Engineer: The target is bL17, a protein of the large ribosomal subunit, from a Clostridiales bacterium.

Target sequence: MFGKRKLGKTSAQRKAMLRQQVTDFLRDGKLETTYTRAKEVQPIAEKMIGLAKKGGLANYRNALSFITDEDVAKMLFDETSKKYAERNGGYTRVTRIGVRRGDAAEMAVIELV

Starting minibinder: DEEEKEQKELLKKILKLADENEVSPEAFAKEIMKLPLGESKEKLIEIFLEFIREYKERKKEQQ

Co-folded model of the target and the binder:
Amino acid sequence: MFGKRKLGKTSAQRKAMLRQQVTDFLRDGKLETTYTRAKEVQPIAEKMIGLAKKGGLANYRNALSFITDEDVAKMLFDETSKKYAERNGGYTRVTRIGVRRGDAAEMAVIELV
Amino acid sequence: DEEEKEQKELLKKILKLADENEVSPEAFAKEIMKLPLGESKEKLIEIFLEFIREYKERKKEQQ
């Protein structure tokens, strides 16, 4: 099997992209991306909201270790967690919005519910 | 269970203190990452209050 380096990102590159996308999503409440990427962002974003709902110092530090923007982490624990206080899971929704021209990648929007 | 409740109240208290004293999210995050989580909640609050006093003193000197 002959893999090209362009076909796969390094583990560090993938993690960095994911951290930024999750941070951007939590900041904006919405993210348009490929369906595959949306399905990668979704469980992490829900985990972060879960941490914020539980609260506590250790959970705050855990969130800071992943979220790249301190303002977003604070907003998550101060505001976003209250929005979902009465909901157990299902804080996000992924909606397919068609294929992208060129490479035919399936596109999606992930949104806070 | 009781420990989780104490951790939740601890964070709530220090977030409130940070907000009341206009501590930036960046400064708050840096201090939070340094806290010795093995200490008692009373000691952690004491450490954070010392940070608040130092933070405010630095702001006064800059003004």
């Amino acid at each position: 099997m002959f893999g090209k380096r362009k076909l796969g990102k390094t583990s560090a590159q993938r993690k960095a992209m994911l951290r930024q996308q999750v941070t951007d999503f939590l900041r904006d409440g919405k993210l348009e991306t490929t369906y595959t990427r949306a399905k990668e962002v979704q469980p992490i974003a829900e985990k972060m909201i879960g941490l914020a709902k539980k609260g506590g110092l250790a959970n705050y530090r855990n969130a800071l270790s992943f979220i790249t923007d301190e303002d977003v982490a604070k907003m998550l624990f101060d505001e976003t967690s209250k929005k979902y206080a009465e909901r157990n899971g299902g804080y996000t929704r992924v909606t397919r919005i068609g294929v992208r021209r060129g490479d035919a990648a399936e596109m999606a929007v992930i949104e806070l519910v | 269970d009781e420990e989780e409740k104490e951790q939740k109240e601890l964070l709530k208290k220090i977030l409130k203190l940070a907000d009341e004293n206009e501590v930036s999210p960046e400064a708050f995050a840096k201090e939070i990452m340094k806290l010795p989580l093995g200490e008692s909640k009373e000691k952690l609050i004491e450490i954070f209050l010392e940070f608040i006093r130092e933070y405010k003193e630095r702001k006064k000197e800059q003004q």

Where does the binder sit?

Analyst: On a mostly helical patch of the target, where Leu57, Tyr60, Leu64 and Phe77 offer nonpolar surface beside a loop at Gly55 and Gly56. Charged residues border it, including Lys54, Arg61, Glu70, Lys74 and Asp78. The binder uses its first two helices and the following loop. All structures and binding outcomes here are computed, and none is measured.

Engineer: What does L11A+I32V do?

Analyst: Predicted binding is about the same, so the starting design stays. Binder Ala11 keeps target Gly56 and Leu57 but no longer reaches Tyr60 or Phe77. Binder Val32 stays against Leu57 and trades packing with Arg61 for a backbone hydrogen bond. New contacts from binder Lys8 and Leu10 may offset the losses.

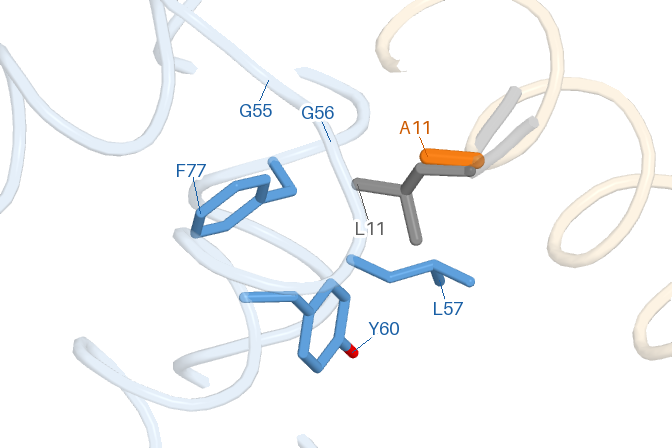
L11A near target Leu57, Tyr60 and Phe77, with the old side chain gray, the new one orange and target residues blue. Only one of the repeated predictions is pictured each time, with dashes for its possible hydrogen bonds; only those that persist from model to model count as bonds in the text.

Engineer: And I14F+I32Q?

Analyst: It is predicted to bind far worse, with no reliable placement on the target. Binder Ile14 only grazes target Leu57, while Ile32 rests against Leu57 and Arg61. Added bulk or a polar amide on that surface could be responsible.

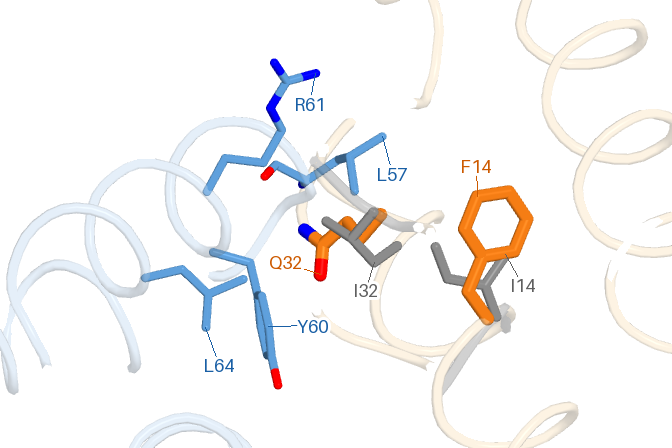
I14F+I32Q overlaid on the earlier pose, with target Leu57, Tyr60, Arg61 and Leu64.

Engineer: What about I32M alone?

Analyst: That variant is predicted to bind worse. Binder Met32 keeps target Leu57 but exchanges Arg61 for Tyr60. Methionine is still nonpolar, so a compact, branched shape may matter here.

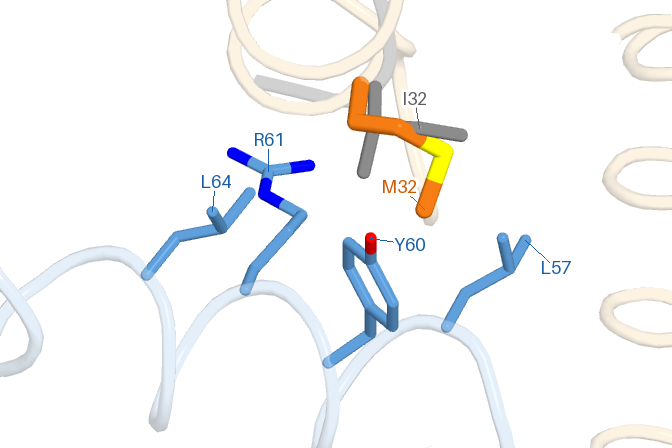
I32M beside target Leu57, Tyr60, Arg61 and Leu64.

Engineer: How does F28L fare?

Analyst: It is predicted to bind far better and becomes the best design so far. Binder Phe28 lies against target Tyr60, whereas Leu28 meets Lys74, whose long carbon chain can suit a nonpolar neighbour. Binder Leu10 and Ile14 gain packing with Leu57 as Leu11 loses it, and Lys8 hydrogen-bonds to the backbone of target Lys53. Removing the ring plausibly lets the helices settle more closely.

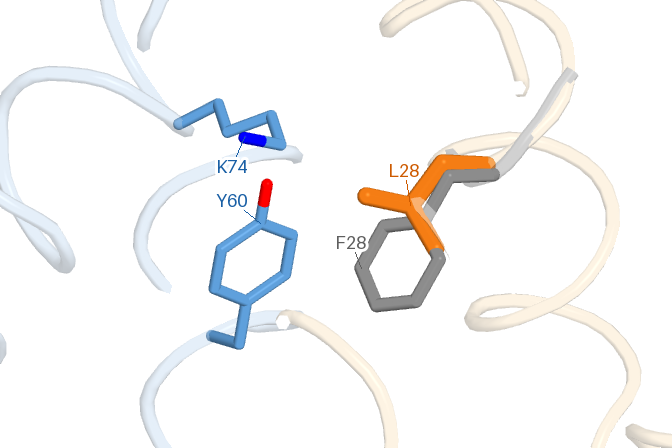
F28L with target Tyr60 and Lys74.

Engineer: With Leu28 in place, what does I14F+A29H give?

Analyst: A variant predicted to bind far worse. Binder Phe14 still meets target Leu57, and His29 keeps the contacts of Ala29 with Leu64 and Glu70 while adding a hydrogen bond to Tyr60. But the first helix's contacts shift, with binder Gln7 gaining hydrogen bonds and Lys8 losing its own. Either larger side chain may disturb the fit.

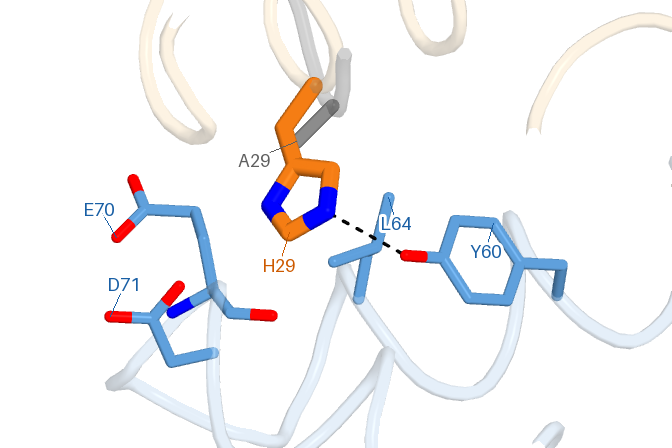
A29H among target Tyr60, Leu64, Glu70 and Asp71.

Engineer: And E4W+I14Y?

Analyst: The pair is predicted to bind worse. Binder Trp4 leans on target Lys54, which Glu4 only brushes, and Tyr14 keeps Leu57. The Lys8 hydrogen bond disappears, which may outweigh the added packing, though the edits cannot be separated.

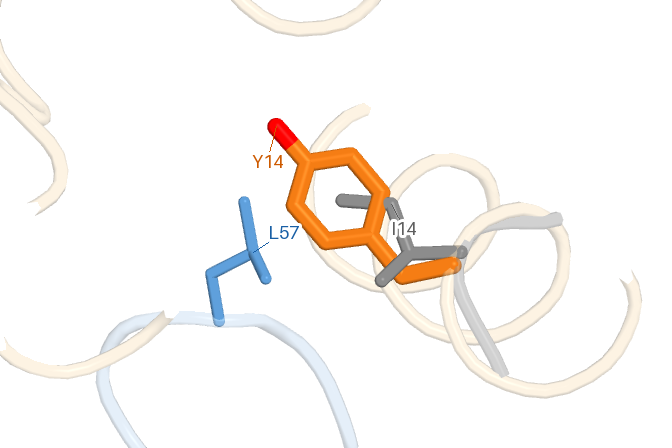
I14Y next to target Leu57.

Engineer: What happens with S40P+K41F?

Analyst: It is predicted to bind far worse, and its position on the target becomes uncertain. Neither binder Ser40 nor Lys41 has a consistent target contact, so contacts do not explain this. The edits might disturb the turn into the third helix.

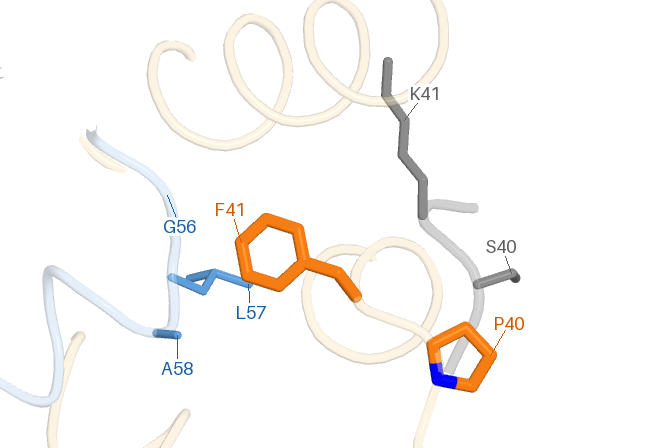
S40P+K41F overlaid on the earlier pose, with target Gly56, Leu57 and Ala58.

Engineer: And K43E, in that third helix?

Analyst: The charge reversal is predicted to bind worse. Binder residue 43 makes no lasting target contact either way, leaving the result unexplained.

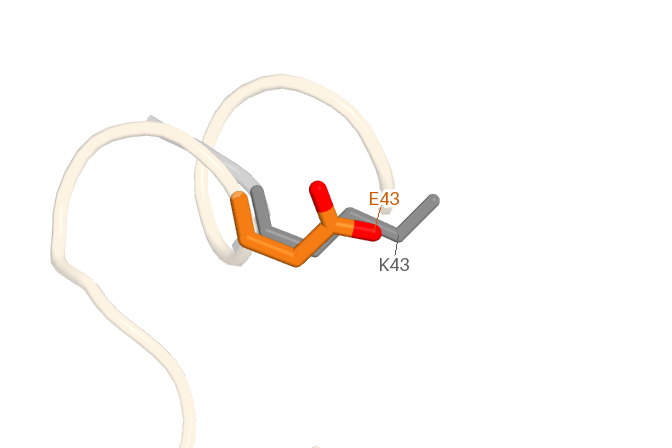
K43E, with no target residue near enough to show.

Engineer: What does I14Q do?

Analyst: This single edit is predicted to bind far worse, leaving no dependable pose. Binder Ile14 rests on target Leu57, and a polar amide is a poor partner for leucine. The position appears to need nonpolar character, for the interface or for the binder's own fold.

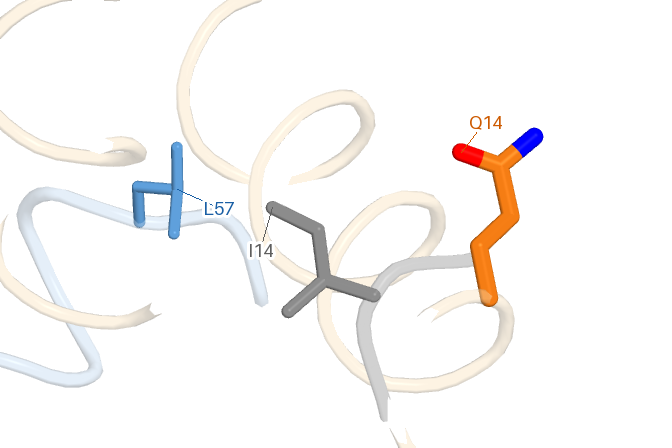
I14Q overlaid on the earlier pose, beside target Leu57.

Engineer: How about L11F+I32V?

Analyst: Predicted binding hardly changes, and the F28L design stays. Binder Phe11 keeps target Gly55, Gly56, Tyr60 and Phe77 and adds Leu57. Val32 matches the contacts of Ile32 with Leu57, Tyr60 and Arg61. Binder Leu28 gains Tyr60, but Leu15 loses it and the Lys8 hydrogen bond goes, so the changes may cancel.

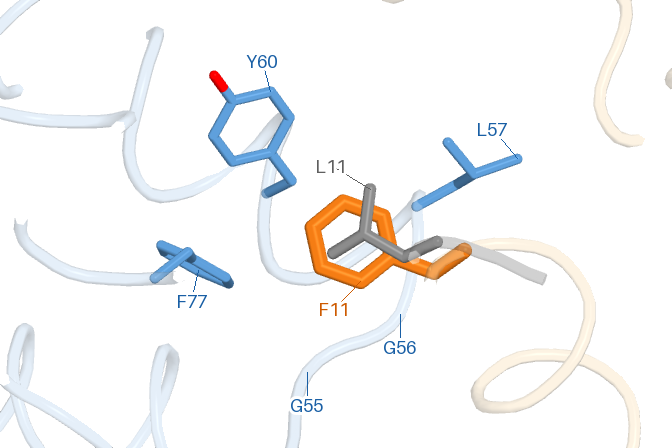
L11F with target Gly55, Gly56, Leu57, Tyr60 and Phe77.

Engineer: And L28M+I32K?

Analyst: That variant is predicted to bind far worse and finds no convincing placement. Binder Leu28 sits against target Lys74, and Ile32 against Leu57, Tyr60 and Arg61. Lysine would bring a positive charge onto nonpolar surface beside Arg61, a plausible cause, although Met28 may contribute.

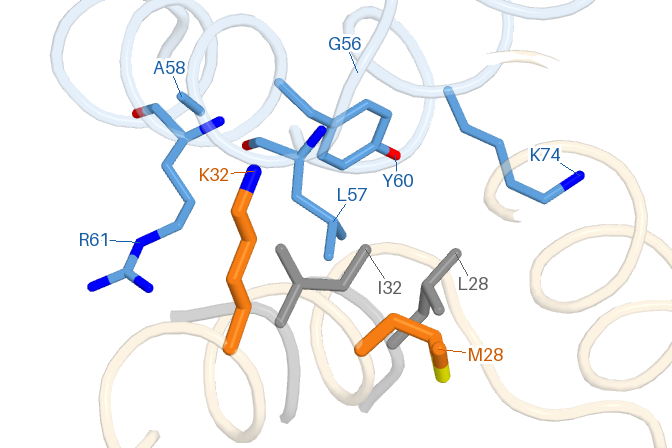
L28M+I32K overlaid on the earlier pose, with target Leu57, Tyr60, Arg61 and Lys74.

Engineer: What comes of Q7E+K8E?

Analyst: It is predicted to bind worse. Binder residue 7 only skims target Gly56 and Leu57 in either form. Glu8 loses the bond to the Lys53 backbone and most of the contact with Lys54. Despite the nearby target lysines, glutamate may suit poorly because its side chain cannot donate a hydrogen bond to a backbone carbonyl.

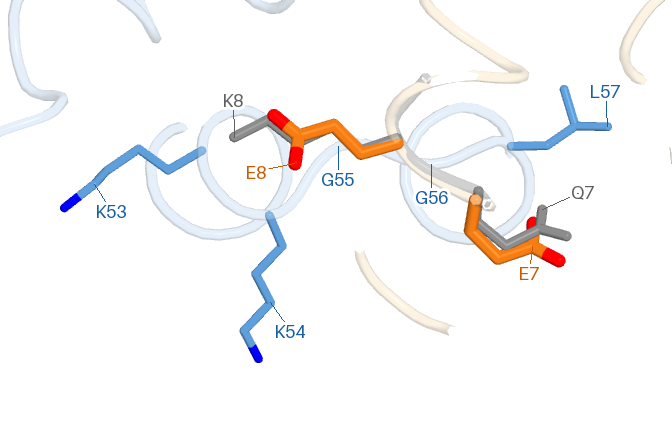
Q7E+K8E near target Lys53, Lys54, Gly56 and Leu57.

Engineer: And L11I+P25F?

Analyst: These edits give a variant predicted to bind far worse, without a trustworthy pose. Binder Leu11 spans the target's glycine loop, Tyr60 and Phe77, while Pro25 nestles against Glu70, Asp71 and Lys74. Since position 11 tolerates other shapes in earlier pairs, crowding by Phe25 is a reasonable but unisolated suspect.

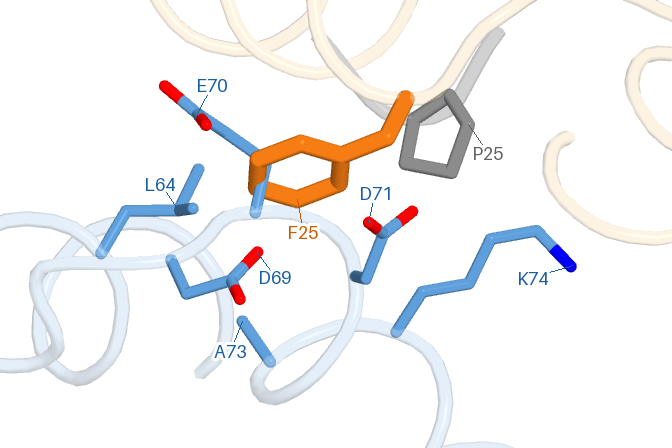
P25F overlaid on the earlier pose, near target Glu70, Asp71 and Lys74.

Engineer: What does K12Q do?

Analyst: It is predicted to bind about as well, and the best design so far is unchanged. Neither lysine nor glutamine at binder position 12 engages the target consistently.

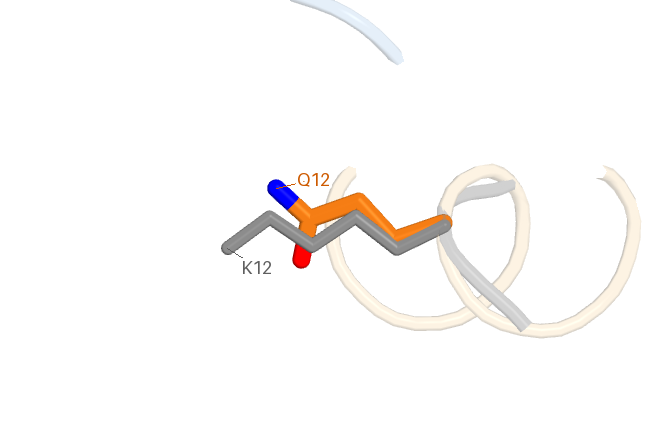
K12Q, with no target residue close enough to draw.

Engineer: How does L10V+L11Y fare?

Analyst: It is predicted to bind worse. The shorter binder Val10 all but loses target Leu57. Tyr11 gains Leu57 but gives up Tyr60, and the Lys8 hydrogen bond goes. Reduced reach or an awkward hydroxyl could account for it.

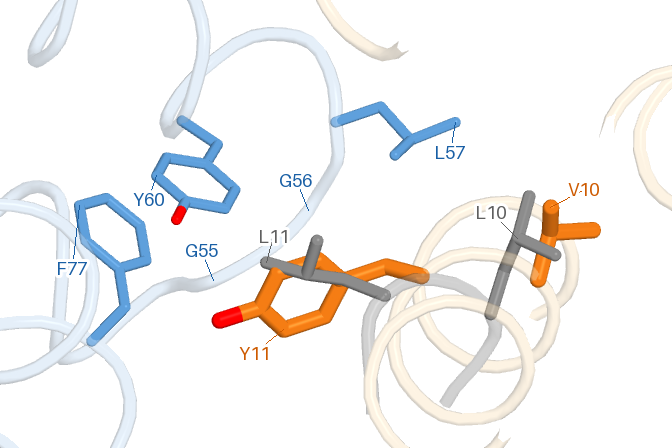
L10V+L11Y with target Gly55, Gly56, Leu57, Tyr60 and Phe77.

Engineer: And K12Q+L15F?

Analyst: This variant is predicted to bind better and becomes the best design so far. Binder Leu15 reaches only target Tyr60, whereas Phe15 also meets Lys74, Phe77 and Asp78. Binder Leu11 regains Leu57 and releases Gly55. Gln12 stays clear of the target and makes little difference alone, so the gain likely comes from the ring filling space beside the target's aromatics.

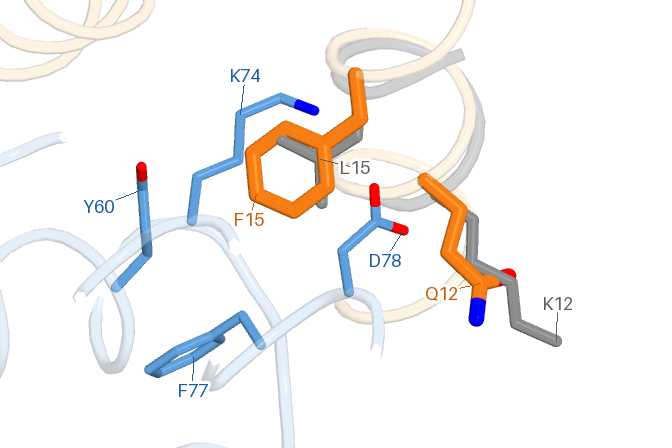
K12Q+L15F with target Tyr60, Lys74, Phe77 and Asp78.

Engineer: On that design, what does L37Y do?

Analyst: It is predicted to bind worse. In the binder's loop, Leu37 fits against target Leu57, Ala58 and Arg61, but Tyr37 keeps only Arg61. Binder Leu10 and Ile14 also lose Leu57, suggesting that the ring unsettles the cluster around it.

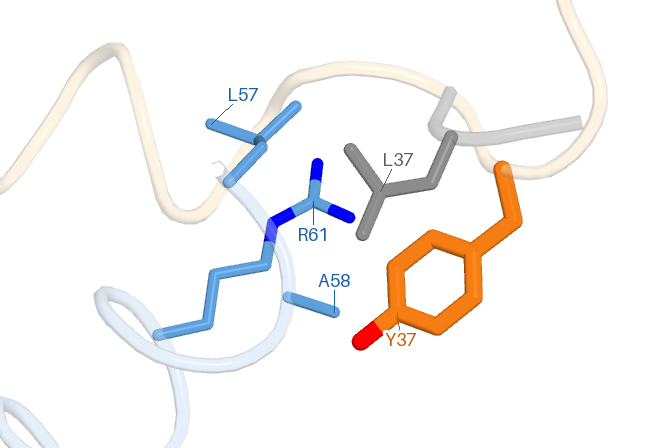
L37Y beside target Leu57, Ala58 and Arg61.

Engineer: Where does that leave the design?

Analyst: The best overall carries K12Q+L15F+F28L. It is predicted to bind far better than the start, with a confidently modelled interface.

Final sequence: DEEEKEQKELLQKIFKLADENEVSPEALAKEIMKLPLGESKEKLIEIFLEFIREYKERKKEQQ

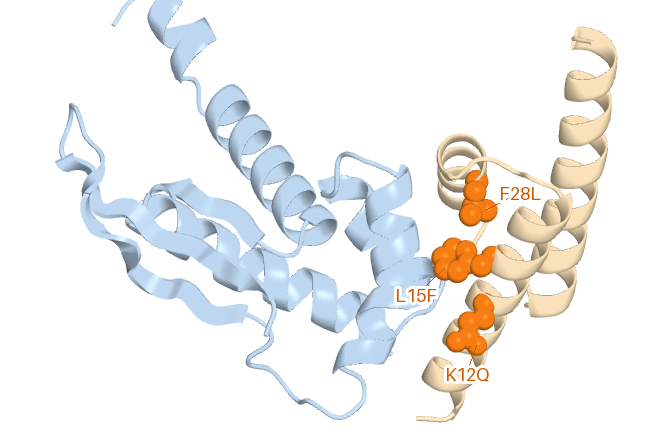
The final complex, with the target pale blue, the binder pale orange and side chains changed from the start as orange spheres.

Engineer: What does this target want from a binder?

Analyst: The predictions favor a nonpolar cluster around target Leu57, supplied by binder Leu10, Leu11, Ile14, Ile32, Leu35 and Leu37. They favor an aromatic ring at binder position 15, reaching target Tyr60 and Phe77, and leucine over phenylalanine at 28. Position 32 suits a branched nonpolar residue, while 11 appears more forgiving.

The favored design also keeps compact binder Pro25 and Ala29 near target Glu70. Binder Lys8 bonds to the backbone of target Lys53, Asp19 forms a salt bridge with target Lys74, and the backbones of binder Met33 and Leu35 bond to target Arg61.

The predictions disfavor glutamine at binder position 14, methionine at 32, tyrosine at 37 and glutamate at 43. With less certainty, because the edits come in pairs, they also argue against rings at 14, 25 or 29, polar or charged residues at 32, acidic residues at 7 and 8, and remodelling the turn at 40 and 41.